Designing a minibinder against HupD

The target is the hydrogenase expression/formation protein HupD from Rhodospirillales.

Target sequence: MSILVLGLGNILLMDEGVGVRAMEAFDAAWSVPDHVSVVDGGTCGMDMLDLIASHKHLIAVDAVKTGAPPASLTVLRGDEVPAYFKGKLSPHQLGLSDLLASLRLQDEAPASVTVVGCVPMALGTGLMMSPEIEAVIPRMVTMIVEELARLGVIATPRN

Starting minibinder: SSKEKLEKRYSAIELGIDEDGDYYIILEDKKGKIKRFPITKKMFEDAKELLESAGFEYKLVIN

The two are predicted to dock like this:
Amino acid sequence: MSILVLGLGNILLMDEGVGVRAMEAFDAAWSVPDHVSVVDGGTCGMDMLDLIASHKHLIAVDAVKTGAPPASLTVLRGDEVPAYFKGKLSPHQLGLSDLLASLRLQDEAPASVTVVGCVPMALGTGLMMSPEIEAVIPRMVTMIVEELARLGVIATPRN
Amino acid sequence: SSKEKLEKRYSAIELGIDEDGDYYIILEDKKGKIKRFPITKKMFEDAKELLESAGFEYKLVIN
């Protein structure tokens, strides 16, 4: 069973980088089995379509726009994921939605897709996230660990 | 402060314009991991102002 933990977003755009930052924090604090890949989607030069298609399960970690207050956290699973993209897409979110739709048409979509999301506060050019979003990173890391556990994977703390 | 926050995350930052006239940024984190990004002129100018306003020492490379 192959699992992809994919950090999405742009770390040069303040809180839009929260997915990459949470994935980095997870990778720094937790060790995973060989069948789990942890990937920075923001600096990944490879074909994202091929990356996603080569895994049975996707945990995407990203900034989300749910209408909830900034720093709110959410987990979207199954049918919630396409519904979210349908109703909440910005031009910059079309990439993942289009990739998943393309994979579905080719019968290569992952068996499961989970989005671990954080509502951003500050946007624009910046090399650091807002303090409010920095503060929720530890909870996002725990949410990634929990989603791996739901898929039958035990991550272990690094020492 | 803004300087202290940047110093907690980055050990080195480089802003530059390469031989082809394309703008870039290089970020080195505290573990020595280096990431290079192509950026727009506007992002270059914004990052430069942010770093200078914070008093964060960075490398500026114009080729």

All structures and outcomes here are computed by a prediction model rather than measured, so real binding may differ.

What happens when L50E puts a glutamate in the binder's second helix? The modelled interaction gets much stronger, and this design becomes the reference, on which the next step builds. Leu50 only grazes the target loop at Thr125, Gly126 and Leu127, whereas Glu50 lies against Gly126 and Leu127 and hydrogen bonds to the Leu127 backbone. That bond, impossible for a leucine side chain, probably contributes to the gain. The binder also adjusts elsewhere: Leu51 now meets target Leu127, Tyr10 loses its packing and hydrogen bond there, and Arg9 leaves target Met128.

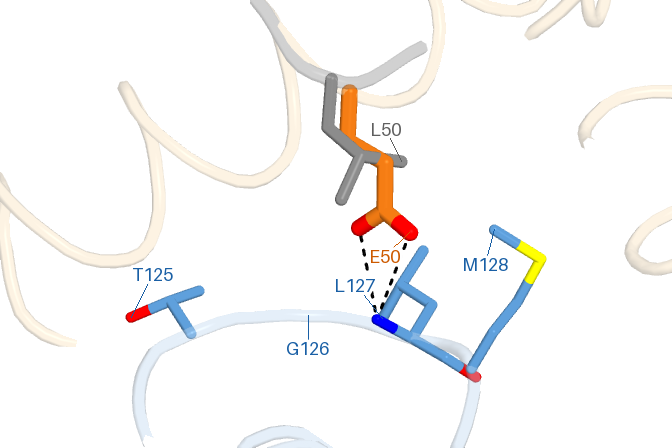
L50E, with the old side chain in gray, the new one in orange, and target Thr125 to Met128 in blue. Here and below, any dashes link polar atoms that lie close in one sampled model; only those that persist from model to model count as bonds in the text.

How does S2V, near the binder's N terminus, fare? It is disfavored by the calculation. Serine and valine both just brush target Met128, so the contacts do not explain the loss.

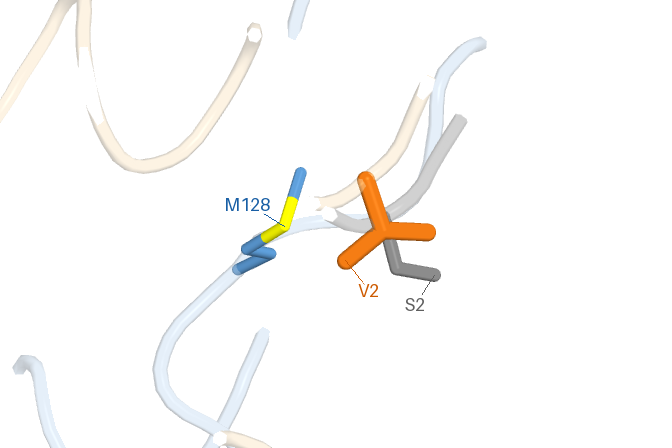
S2V beside target Met128.

Does P38N in the binder's third strand make a difference? The prediction stays about the same, and the reference is kept. Neither proline nor asparagine has a lasting contact with HupD here.

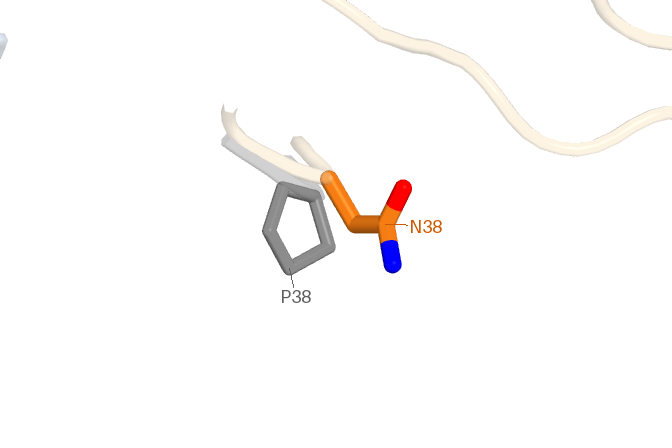
P38N, with no target residue close enough to draw.

What about E49D in the second helix? The calculation has no real preference, so Glu49 stays. The substitution shortens an acidic side chain that, unlike its neighbor Glu50, does not engage the target.

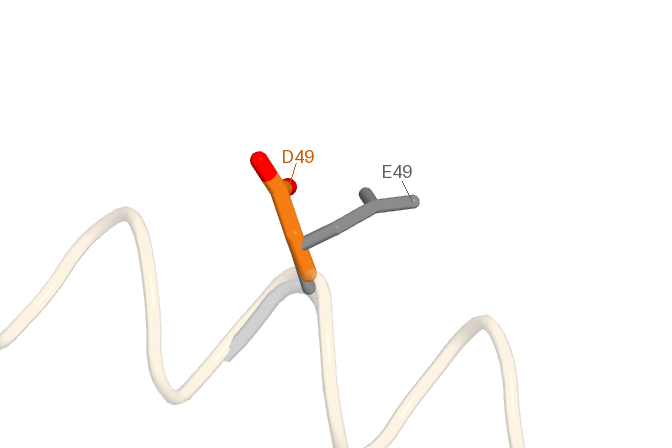
E49D, with no target residue in range.

What comes of combining R9K/K35M/F37M/E50D? This step is strongly disfavored. In the reference, binder Arg9 forms a salt bridge with target Glu134, binder Lys35 pairs with target Glu24 and Asp40, and binder Phe37 covers target Ile11, Leu12 and Thr43. The variant removes a positive charge and an aromatic ring while shortening residues 9 and 50. The model can no longer place the binder reliably, and no single substitution can be blamed.

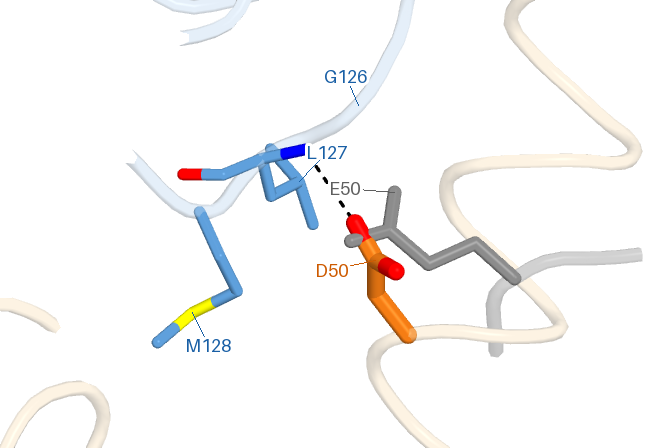
E50D near target Gly126, Leu127 and Met128.

How does the second helix respond to M43Q? The modelled interaction becomes much weaker. Binder Met43 rests against target Leu12 and Thr125, while glutamine only skims Leu13 and Thr125. A polar amide is probably a poor replacement for methionine beside the greasy Leu12, and a new contact between binder Leu27 and target Ile11 does not make up for it.

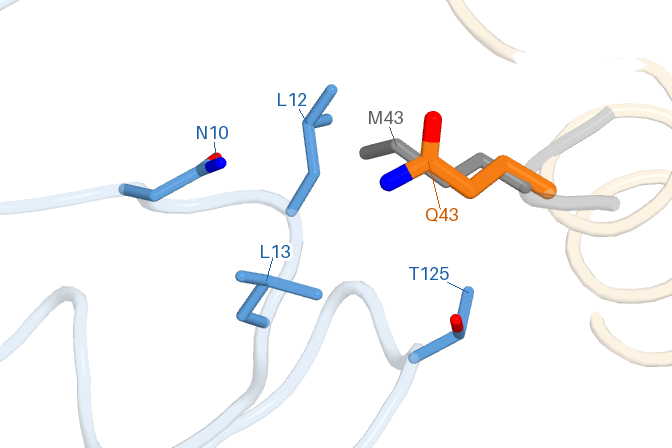
M43Q among target Asn10, Leu12, Leu13 and Thr125.

And E45D, two residues along? The result is essentially unchanged, as is the reference. The charge is conserved, and neither side chain makes a consistent contact with the target.

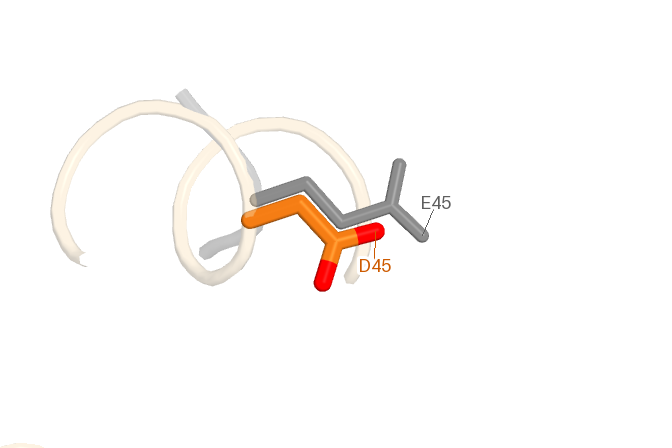
E45D, with no target residue near enough to show.

What does K5P/D22N/P38N/E45D do? The calculation favors it, and all four substitutions enter the reference. In the binder's first helix, Pro5 touches target Met128 as Lys5 did, and the other three positions have no regular target contact before or after. The contacts therefore leave the gain unexplained. P38N and E45D were each neutral alone, but K5P and D22N are untested separately, so the credit belongs to the set.

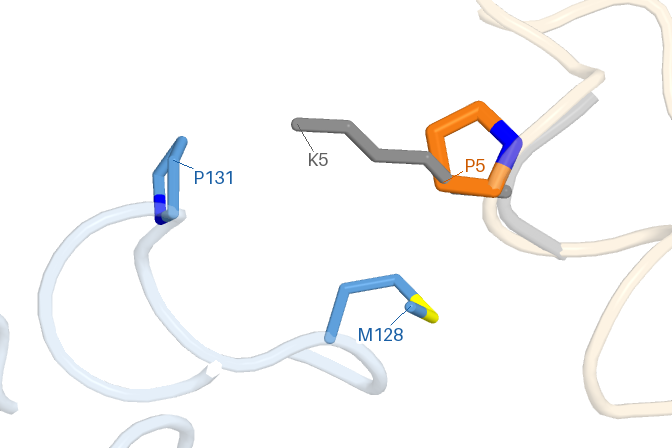
K5P with target Met128 and Pro131.

What follows from L27A in the binder's second strand? The modelled interaction weakens sharply. Leu27 leans on target Ile11 in the reference, and with alanine the model finds no dependable arrangement of the complex. A lone methyl group may leave a gap at the interface, within the binder's own fold, or both.

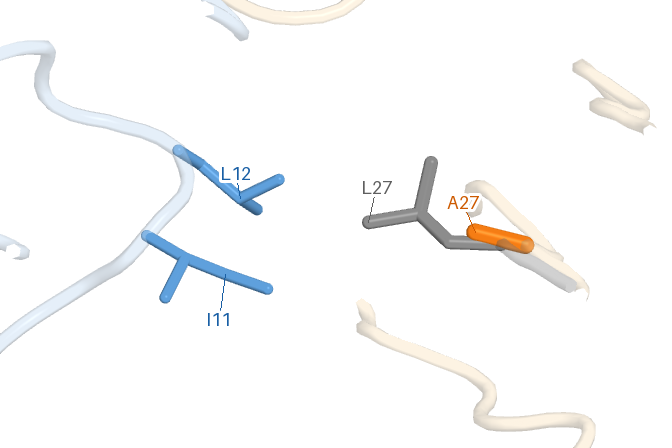
L27A laid onto the reference pose, near target Ile11 and Leu12.

How is L6E in the first helix received? It is heavily disfavored by the calculation. Binder Leu6 sits against target Leu127 and Met128, and with glutamate the binder's placement becomes uncertain. The likely cost is a charge pressed against two hydrophobic side chains. The same exchange helped at position 50, but there the carboxylate finds a backbone partner.

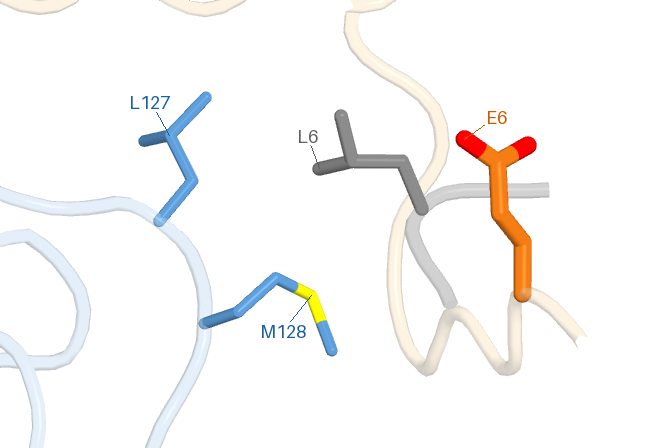
L6E laid onto the reference pose, beside target Leu127 and Met128.

What if F37I swaps one hydrophobic side chain for another? A much weaker modelled interaction results. The binder's Phe37 ring spans target Ile11, Leu12 and Thr43, but isoleucine reaches only Ile11, and binder Ile25 also loses touch with target Leu127. Hydrophobicity alone seems insufficient, as this patch appears to need the reach and broad face of the ring.

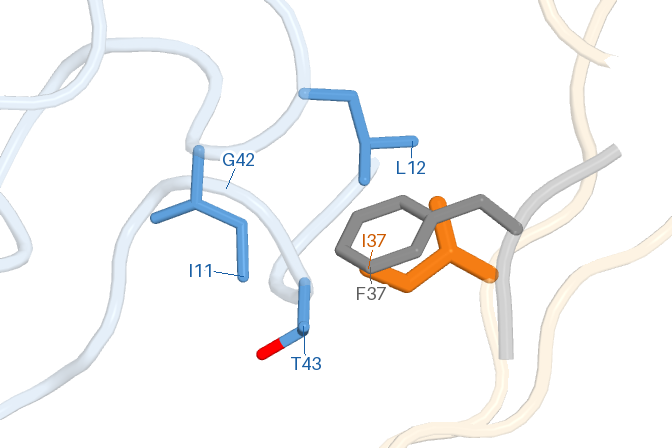
F37I with target Ile11, Leu12, Gly42 and Thr43.

Where does R9N/L27V/D46K/E50Q lead? The calculation disfavors it by a wide margin. The binder gives up the arginine that pairs with target Glu134, shortens the leucine on target Ile11, reverses a charge beside target Thr125 and neutralizes its own Glu50. No trustworthy complex emerges, and the effects cannot be separated.

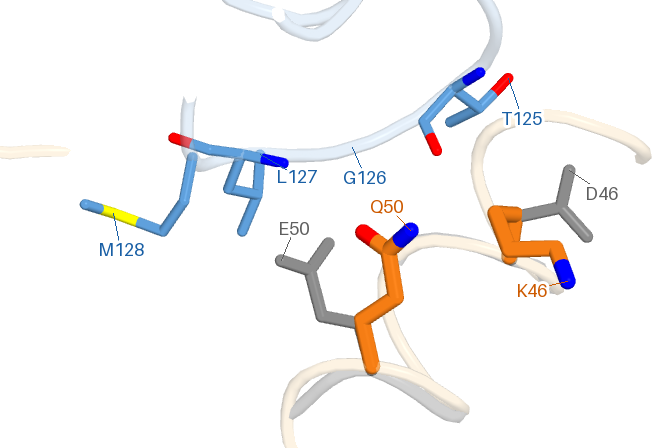
E50Q and D46K laid onto the reference pose, with target Thr125 to Met128.

What does E50Q do alone? The modelled interaction gets weaker. Glutamine keeps the hydrogen bond to the backbone of target Leu127 but loses the close fit against Gly126 and Leu127. Since the two side chains are nearly the same length, the carboxylate itself seems to matter, perhaps as a better acceptor for the loop's backbone NH.

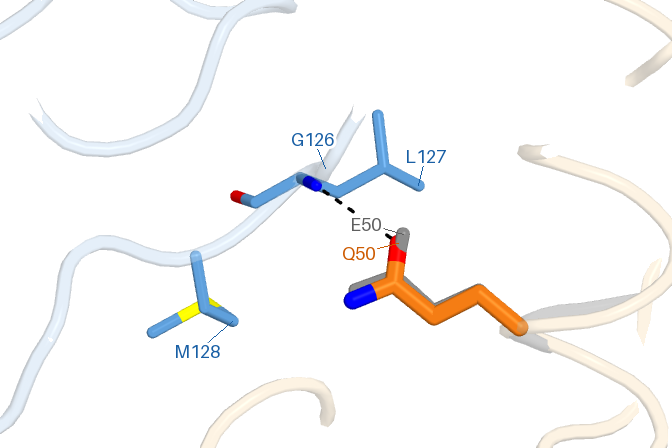
E50Q beside target Gly126, Leu127 and Met128.

And E50N at the same position? This substitution is strongly disfavored. Asparagine makes only glancing contact with target Gly126 and Leu127, and the hydrogen bond is gone. It is one methylene shorter than glutamine, which suggests that reaching the backbone takes length as well as a polar tip.

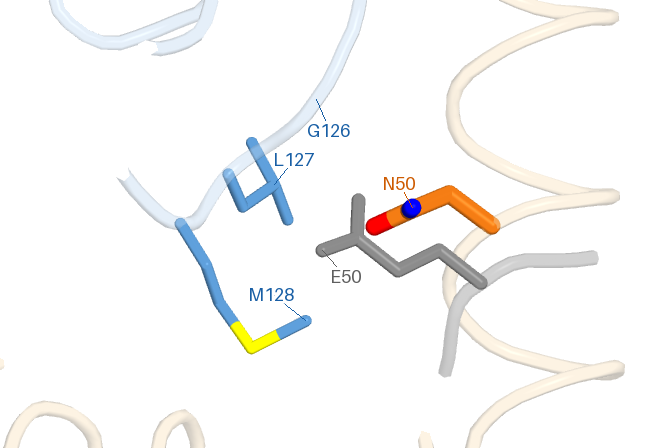
E50N beside target Gly126, Leu127 and Met128.

How does R9G/F37N/E50M/L51N compare with the reference? Its modelled interaction is far weaker. The binder loses the salt-bridging Arg9, the Phe37 ring, the Glu50 carboxylate and the Leu51 side chain that meets target Leu127. The model cannot settle on a binding position, and any of these losses could contribute.

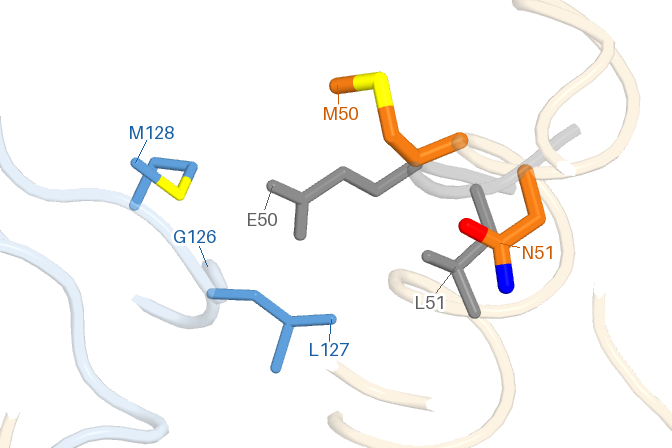
E50M and L51N laid onto the reference pose, near target Gly126, Leu127 and Met128.

What is the effect of M43N? The calculation comes out heavily against it. Asparagine loses methionine's contact with target Leu12 and scarcely reaches Thr125. Both amides tried here give up Leu12, which points to a need for a long, nonpolar side chain.

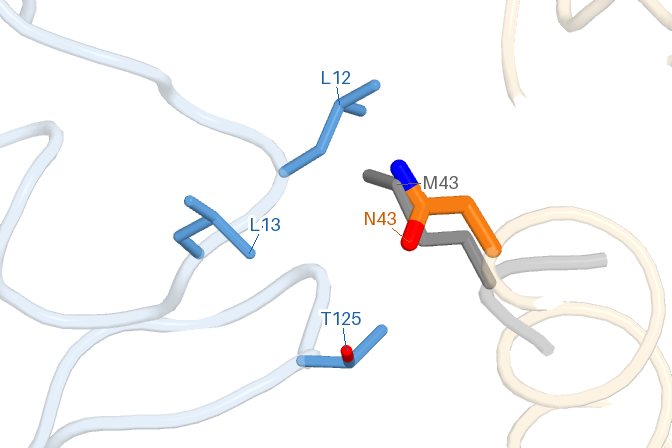
M43N with target Leu12, Leu13 and Thr125.

What happens when A47L enlarges a side chain in the second helix? The modelled interaction gets stronger, and Leu47 joins the reference. Alanine has no persistent contact with HupD, whereas leucine reaches target Thr125 and Leu127, plausibly filling spare room beside the loop. Binder Leu27 now also meets target Leu127, while binder Leu51 lets go of it.

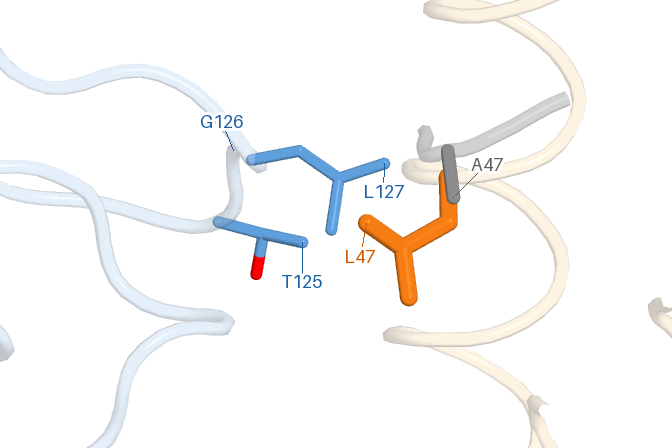
A47L beside target Thr125, Gly126 and Leu127.

How does L6A/L27T/F37Y/E50R turn out? It is strongly disfavored, so the reference stands. Two binder leucines that touch target Leu127 shrink, the ring at position 37 gains a hydroxyl, and a positive side chain replaces the acceptor at position 50. The predicted complex is too uncertain to show which change matters most.

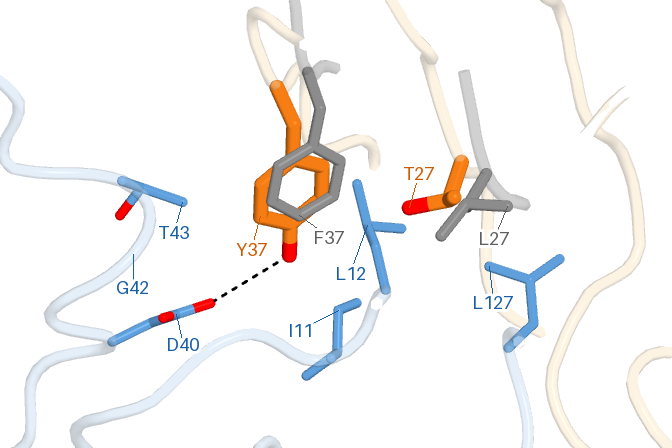
F37Y and L27T laid onto the reference pose, with target Ile11, Leu12, Asp40, Gly42, Thr43 and Leu127.

The best design overall carries K5P/D22N/P38N/E45D/A47L/L50E. Its interface is confidently predicted, and its modelled interaction is much stronger than that of the starting design.

Final minibinder: SSKEPLEKRYSAIELGIDEDGNYYIILEDKKGKIKRFNITKKMFDDLKEELESAGFEYKLVIN

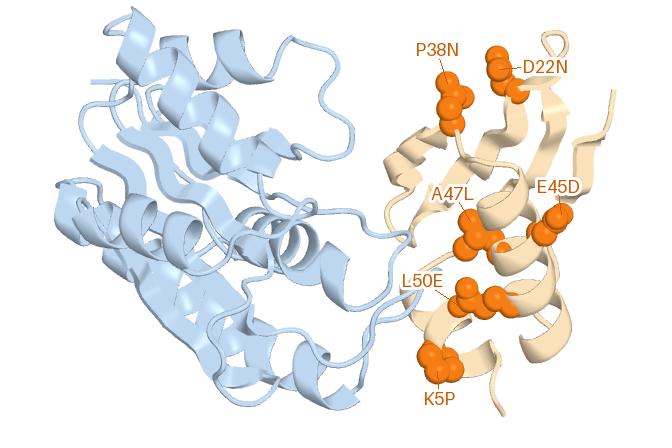
The final complex, with HupD in pale blue, the binder in pale orange, and side chains that differ from the start as orange spheres.

The predictions favor a binder that holds two largely hydrophobic loops of HupD. At the target loop from Thr125 to Met128, they prefer glutamate at binder position 50, long enough to hydrogen bond to the Leu127 backbone. Binder Leu6, Ile25, Leu27 and Leu47 supply nonpolar contact around that same residue, with leucine preferred over alanine at position 47. Binder Pro5 and Asp46 touch the loop's ends, at Met128 and Thr125 respectively.

At the target loop bearing Ile11 and Leu12, the calculation favors a phenylalanine ring at binder position 37 and a long, nonpolar methionine at 43. Polar contacts complete the site: binder Arg9 pairs with target Glu134, binder Lys35 with target Glu24 and Asp40, and binder Tyr10 hydrogen bonds to target Arg21. None of those three binder residues is changed alone, so their individual worth is unknown.

The predictions argue against a negative charge at binder position 6, trimming 27 to alanine, trading the ring at 37 for isoleucine, and amides at 43 or 50. Single substitutions at 38, 45 and 49, which lack steady contact with HupD, are expected to matter little.